Single-residue changes in a nanobody against a bacterial HTH cro/C1-type domain-containing protein

Target, a bacterial HTH cro/C1-type domain-containing protein: MSKAFASIKQGLQEAIAHQQGGQAGVKLHVPPQVDVKEVRRRTGLTQAEFAARFAISLGTLRHWERGDRTPRGTALVLLNIIAKEPKTVLRALEAA

Starting binder, a nanobody (VHH): QVQLVESGGGMVQPGGSLRLSCAASGFTFKDYAMSWVRRAPGKGPEWVSDISSDGGWIYYADSVKGRFTISRDNAKNTLYLQMNSLKPEDTALYYCVKRDLDSPDPKISWGQGTQVTVSS

Predicted complex (target, then binder):
């Protein structure tokens, strides 16, 4: 019983590590979590404007800001870039 | 109480320049994004430019991009709009606006406006 649970626990831990760009040899940099509301407020945009400009659904953005969902994957990378590189982001979006 | 006082308008010839100022009081200016909005005779309000609270993010309407420059001095609680290469279609009453970024039904605080007239 306990060894069967240990084996199941091992599989879950490997999946979690992979999702977070973990130690299984995946060369992903997992950016830190961000305060999504503060990232948006620093851009000077309302939720609707931010969602439209960055192609994020307004519903998803609202969930992130309430804290009942957490950005992951490419969304988390994008939010970190917005927070750290405002001039680069503005230049890239204006070229599109 | 929020107060926004625009100044620096006037009459200029096409191709001329003006610098608008907006003195802000009654709120912590450095914590708020700000806008310039204009209203031409017989037309509704037209958004001109936005600037984030620390000045790191700046946005322009296509009609003014490359000609107008928004800036702010948070130590002096003042918003600016440098207007170059002015055209007759820039004639309008220009307003300083404090932005509310978090309300789904935001209350907009407006100043009295400063008139810009571009004619020969």
């Amino acid at each position: 019983m306990s060894k069967a649970f240990a084996s199941i626990k091992q599989g879950l831990q490997e999946a979690i590590a992979h999702q977070q760009g973990g130690q299984a040899g995946v060369k992903l940099h997992v950016p830190p979590q961000v305060d999504v509301k503060e990232v948006r407020r620093r851009t000077g945009l309302t939720q609707a404007e931010f969602a439209a400009r960055f192609a994020i659904s307004l519903g998803t953005l609202r969930h992130w800001e309430r804290g009942d969902r957490t950005p992951r994957g490419t969304a988390l990378v994008l939010l970190n870039i917005i927070a750290k590189e405002p001039k680069t982001v503005l230049r890239a979006l204006e070229a599109a | 109480q929020v107060q926004l006082v625009e100044s620096g308008g006037g009459m200029v010839q096409p191709g001329g320049s003006l610098r608008l100022s907006c003195a802000a009081s009654g709120f912590t200016f450095k914590d708020y994004a700000m806008s310039w909005v204009r209203r031409a005779p017989g037309k509704g309000p037209e958004w001109v430019s936005d600037i984030s609270s620390d000045g790191g993010w700046i946005y322009y309407a296509d009609s003014v991009k490359g000609r107008f420059t928004i800036s702010r001095d948070n130590a002096k609680n003042t918003l600016y709009l440098q207007m170059n290469s002015l055209k007759p279609e820039d004639t309008a009453l220009y307003y300083c606006v404090k932005r509310d970024l978090d309300s789904p039904d935001p209350k907009i605080s407006w100043g009295q406006g400063t008139q810009v007239t571009v004619s020969s």

The site centred on the target's short G44, L45 and T46 loop and the helices on either side. The preceding helix carried T43 and a basic stretch of K37, R40, R41 and R42, and the following one carried Q47, E49, R53 and F54. Target I82, P86, V89 and L90 formed a hydrophobic patch with F54. Numbering is sequential along each chain and follows no antibody scheme. Binding was never measured; all structures and outcomes here were computed predictions.

In the starting model, binder W57 in CDR2 lay on the hydrophobic patch. Binder Y59 hydrogen-bonded to the backbone of target T43 and rested against target L45, R53 and L90. Binder D54 formed a salt bridge with target R42, and binder D50 sat near the similarly charged target E49. From CDR3, binder R99, L101 and D102 met the loop and its flanking charges. Each mutant was made from, and compared with, the best design up to that point, called the parent.

The first mutant carried D102->M in CDR3. Of the two, parent and mutant, the better predicted binder was the parent, by a wide margin. The aspartate had formed salt bridges with target R40 and R41 and leaned against R41, whereas the methionine mutant could not be placed reliably on the target. An uncharged side chain presumably left those arginines without a partner.

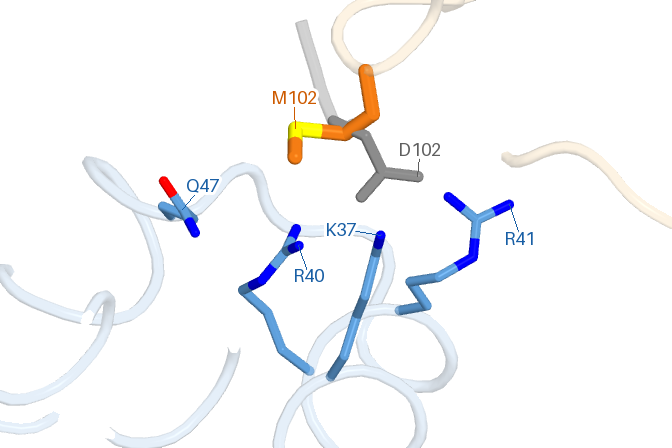
D102->M laid onto the parent's pose, with the old side chain in gray, the new one in orange and target K37, R40, R41 and Q47 in blue. In every panel, a dashed line is a polar contact in that particular model; the discussion ignores those that don't recur across predictions.

Under I58->F in CDR2, the predicted affinity fell steeply. The isoleucine had only grazed target L90, and with phenylalanine no dependable complex emerged. So slight a contact did not explain the loss, although a larger ring may have disturbed the binder's neighbouring W57 and Y59.

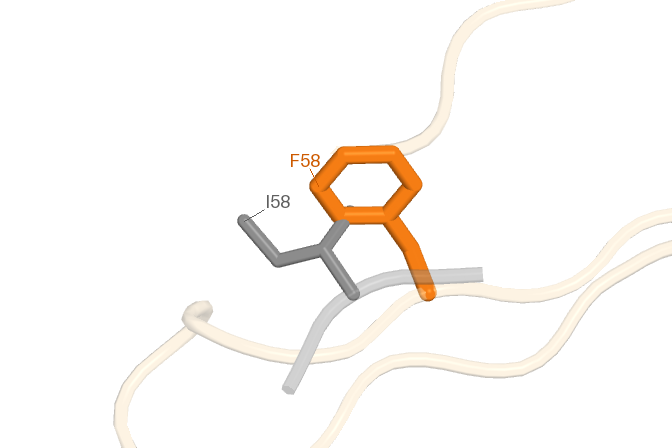
The I58->F position, with no target residue near enough to be drawn.

With W57->Q in CDR2, the modelled interaction was badly undermined. The tryptophan had spread across target T43, F54, I82, P86, V89 and L90, and the glutamine mutant had no well-defined binding position. A flexible, polar amide was probably a poor substitute for a broad ring on this mostly nonpolar surface.

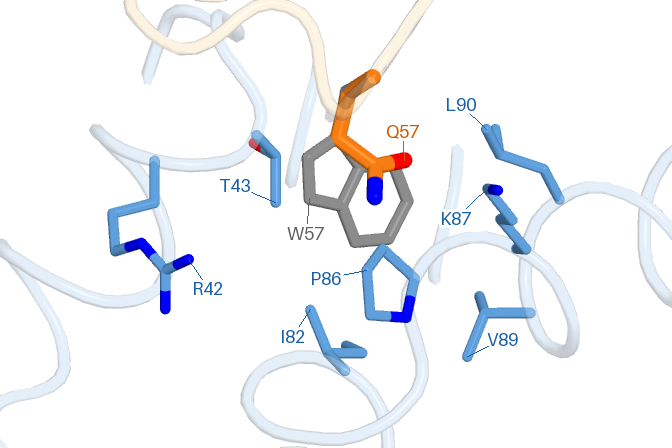
W57->Q laid onto the parent's pose, among target R42, T43, I82, P86, K87, V89 and L90.

Between the parent and the W57->Y mutant, the parent was predicted to bind better. Tyrosine kept the contacts with target T43, P86 and L90 and added R42 and K87, but lost F54, I82 and V89. Elsewhere, the backbone of binder G56 gained a hydrogen bond to target K87, and binder L101 came away from target R41. The smaller ring seemed able to hold the binder in place, but the new contacts apparently did not repay the lost hydrophobic coverage.

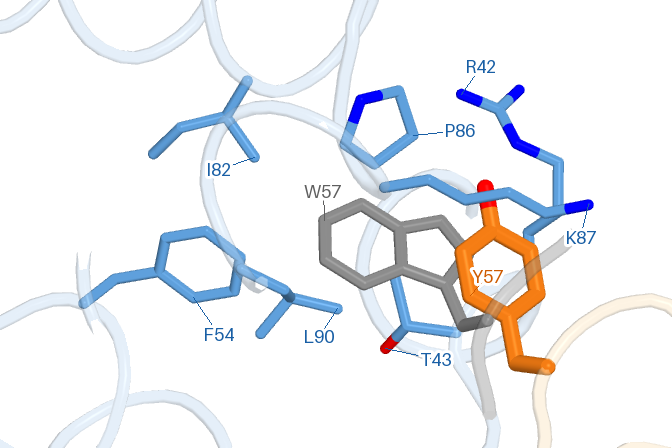
W57->Y with target R42, T43, F54, I82, P86, K87 and L90.

Under W57->D, the computed affinity moved sharply downward. The ring that had covered the hydrophobic patch was gone, and the model gave no trustworthy arrangement of the chains. Aspartate is short and costly to remove from water, which likely made it a bad match for target F54, I82 and V89.

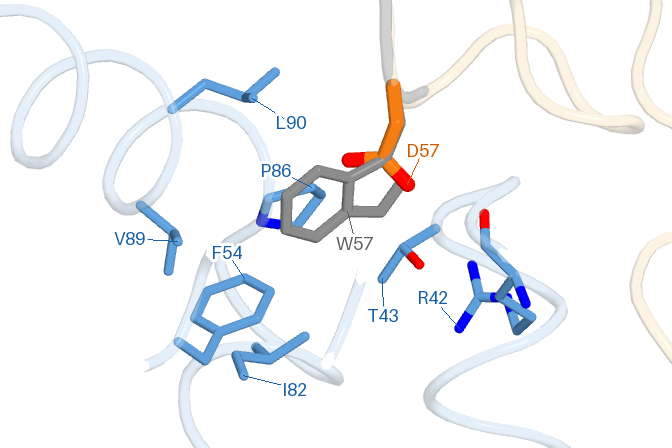
W57->D laid onto the parent's pose, with target R42, T43, F54, I82, P86, V89 and L90.

Owing to A33->H in CDR1, the predicted interaction was greatly weakened. The alanine had just brushed target G44, and the histidine mutant found no convincing place on the target. There may have been room beside the target's loop for a methyl group but not for an imidazole ring.

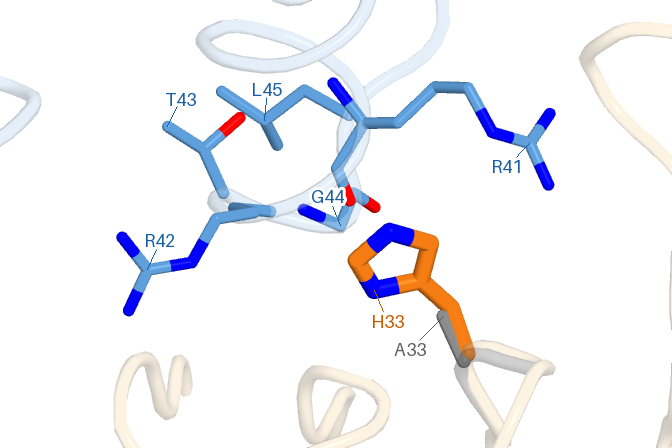
A33->H laid onto the parent's pose, beside target R41, R42, T43, G44 and L45.

Of the parent and the CDR3 mutant R99->N, the parent was by far the better binder in the prediction. The arginine had made a hydrogen bond to the backbone of target G44 and a salt bridge with target E49. With asparagine, the binder's position became uncertain. This shorter, neutral side chain probably could neither reach the loop nor offset the negative charge where target E49 approached binder D50.

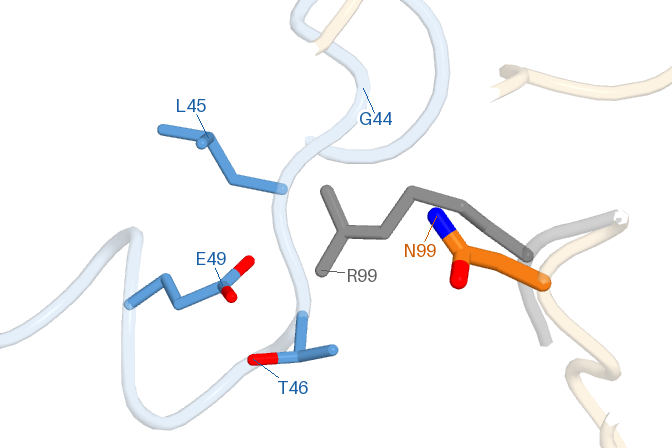
R99->N laid onto the parent's pose, with target G44, L45, T46 and E49.

Under G56->S in CDR2, the predicted affinity moved upward. Glycine had made only glancing contact with target P86 and L90, while serine settled against P86. The small side chain may have filled a gap at the edge of the hydrophobic patch, or steadied the loop carrying binder W57. This mutant became the parent.

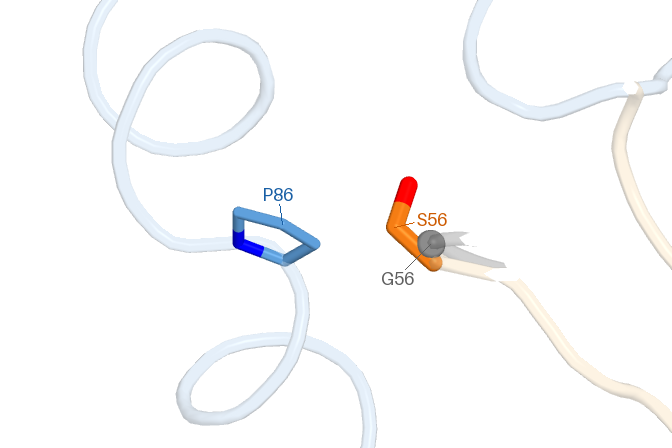
G56->S beside target P86.

With S56->K at the same position, the modelled interaction was severely undermined. Serine had fitted against target P86, but lysine yielded no reliable complex. Taken with the glycine result, this suggested a space suited to a small side chain, where lysine was too long or its charge unwelcome. S56 was retained.

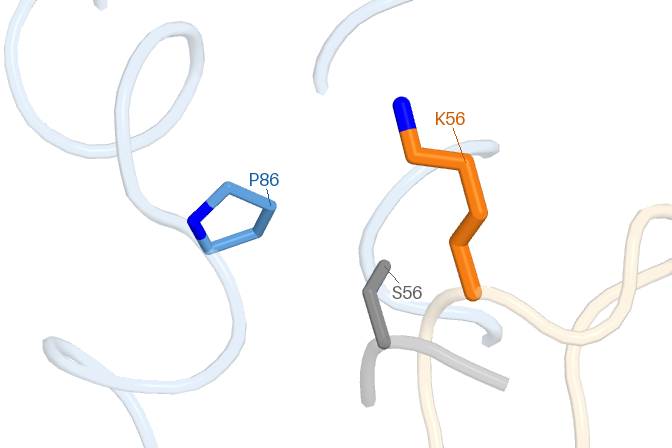
S56->K beside target P86.

The change W57->Q was then made in the parent carrying S56. Of the pair, the parent was expected to bind far better. The tryptophan's spread from target T43 across the hydrophobic patch again gave way to an uncertain placement. Serine next door evidently could not make up for the missing ring.

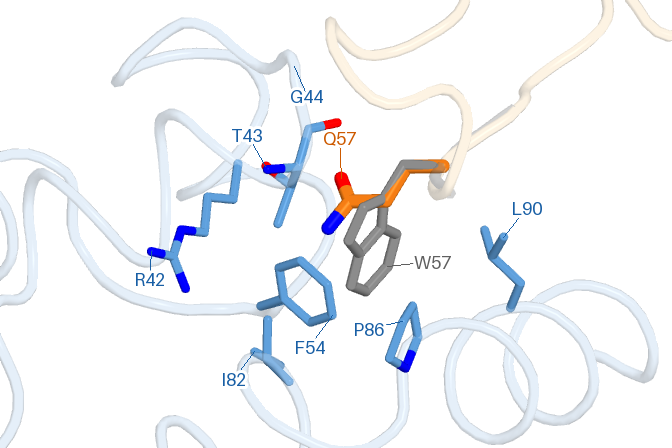
W57->Q laid onto the parent's pose, with target R42, T43, G44, F54, I82, P86 and L90.

Under W57->V, the computed affinity dropped a long way. Where tryptophan had spanned target F54, I82, P86, V89 and L90, valine supported no credible binding mode. Valine is nonpolar but small, so the position appeared to need breadth and reach as well as hydrophobicity.

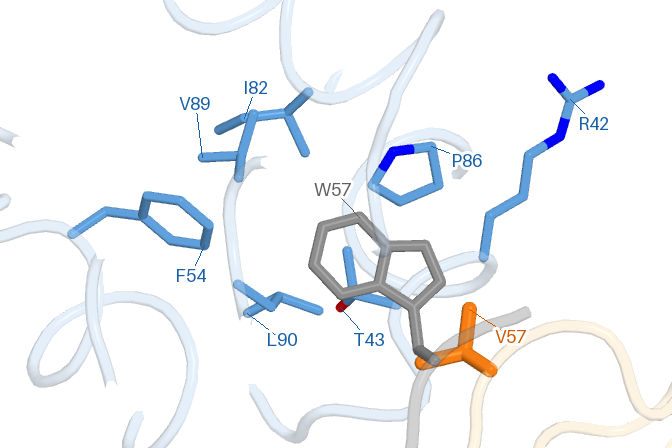
W57->V with target R42, T43, F54, I82, P86, V89 and L90.

Due to K107->Y in CDR3, the predicted interaction was reinforced. Lysine had made no lasting contact with the target, and tyrosine only skimmed target E49. The neighbouring binder P106, however, came to rest on target T46, while binder D102 lost its close packing against target R41 but kept its salt bridges. The tyrosine's own contact hardly explained the gain, which may have come from a small rearrangement of CDR3. This mutant, with S56 and Y107, became the parent.

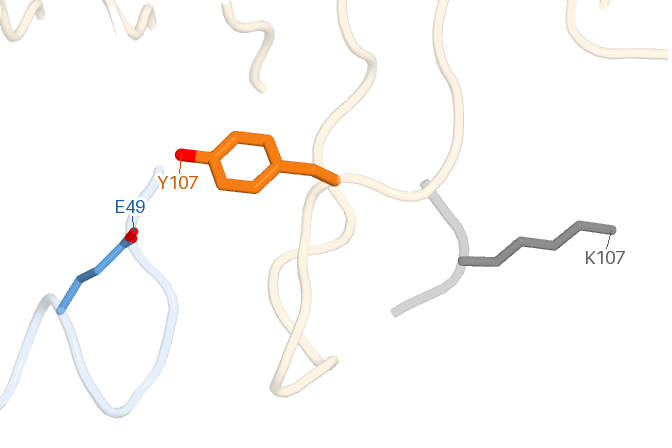
K107->Y near target E49, with the earlier binder laid onto the mutant's pose.

Between the parent and the CDR3 mutant L101->F, the prediction strongly favoured the parent. Leucine had nestled against target R41, G44 and L45, with its backbone hydrogen-bonded to target R40. The phenylalanine mutant could not be positioned with confidence. Its rigid ring was perhaps too bulky to let the binder's backbone approach the target.

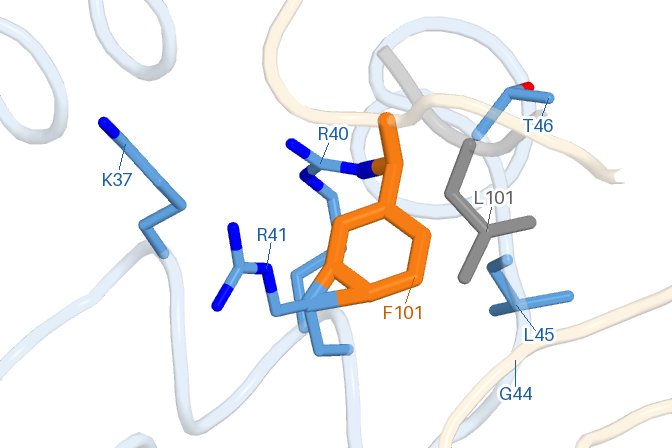
L101->F with target K37, R40, R41, G44, L45 and T46.

Under D102->Q, the expected affinity fell heavily. The salt bridges to target R40 and R41 disappeared, glutamine held no stable contact, and the binder shifted on the target. Glutamine can form hydrogen bonds, yet like methionine it is neutral and longer than aspartate. The two results pointed to a need for the negative charge, with length a possible further factor.

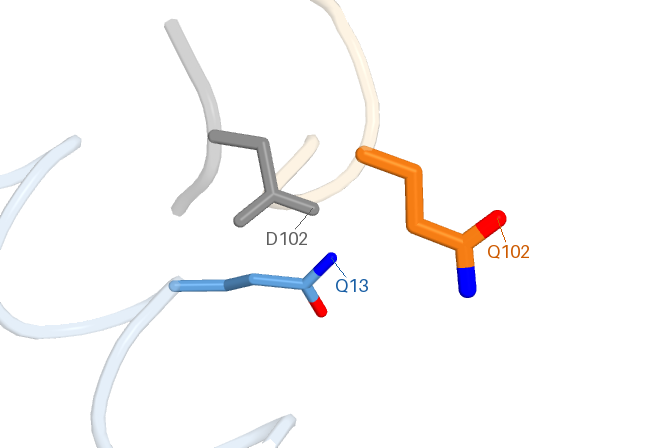
D102->Q with target Q13, the parent laid onto the mutant's pose.

As a result of W57->F, the modelled interaction was weakened. Like tyrosine, phenylalanine kept target T43, P86 and L90, picked up R42 and K87, and let go of F54, I82 and V89. The backbone of binder S56 gained a hydrogen bond to target K87. The matching behaviour suggested that the shortfall in both mutants came from the smaller ring, and had little to do with tyrosine's hydroxyl.

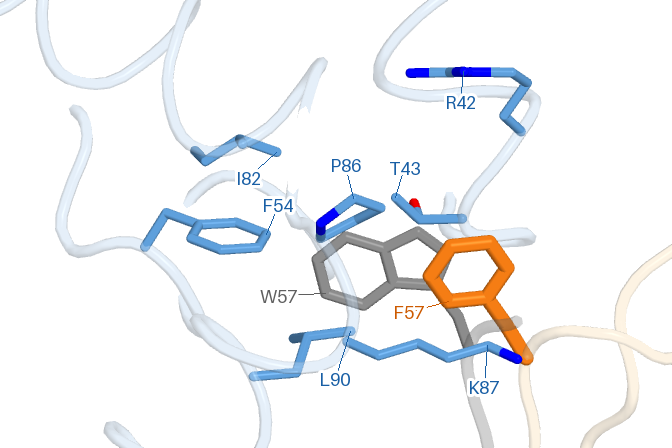
W57->F with target R42, T43, F54, I82, P86, K87 and L90.

Of the parent and the L101->S mutant, neither was clearly the better predicted binder. Serine gave up the leucine's contacts with target R41, G44 and L45 but preserved the backbone hydrogen bond to target R40. Binder D50 also no longer lay close to target E49. Either the leucine's packing mattered little, or relief of that repulsion balanced its loss. The parent was kept.

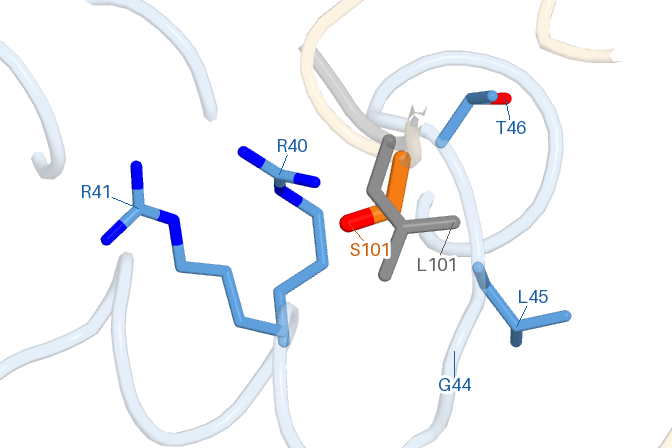
L101->S with target R40, R41, G44, L45 and T46.

The best design overall carried G56->S and K107->Y: QVQLVESGGGMVQPGGSLRLSCAASGFTFKDYAMSWVRRAPGKGPEWVSDISSDGSWIYYADSVKGRFTISRDNAKNTLYLQMNSLKPEDTALYYCVKRDLDSPDPYISWGQGTQVTVSS

It was predicted to bind far better than the starting design, and its interface was modelled with moderate confidence. The starting salt bridge between binder D54 and target R42 was not among its contacts.

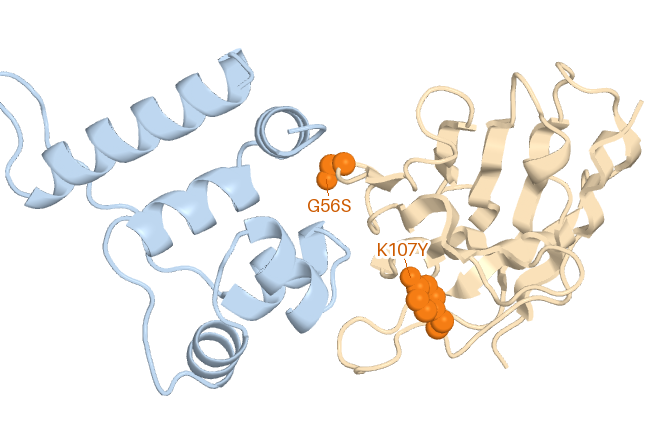
The whole final complex, with the target in pale blue, the binder in pale orange and the side chains from G56->S and K107->Y as orange spheres.

Overall, the predictions favoured a binder that covered the target's hydrophobic patch with CDR2 and matched its charges with CDR3. Binder position 57 did best with tryptophan, the only residue tried that was seen to contact target F54, I82 and V89. Smaller aromatics were worse, and glutamine, aspartate and valine far worse. Position 99 favoured a long, positive arginine facing target E49 and the G44 backbone, and position 102 a negative aspartate facing target R40 and R41. Binder Y59 also held the target's T43 backbone, though it was never varied.

Around this core, the predictions favoured a small serine at binder position 56, against target P86, and tyrosine over lysine at 107, accompanied by contact between binder P106 and target T46. Binder position 101 accepted leucine or serine, both of which kept the backbone hydrogen bond to target R40. In the binder, they argued against shrinking W57, removing the charge of R99 or D102, and adding bulk in the form of histidine at 33, lysine at 56, or phenylalanine at 58 or 101.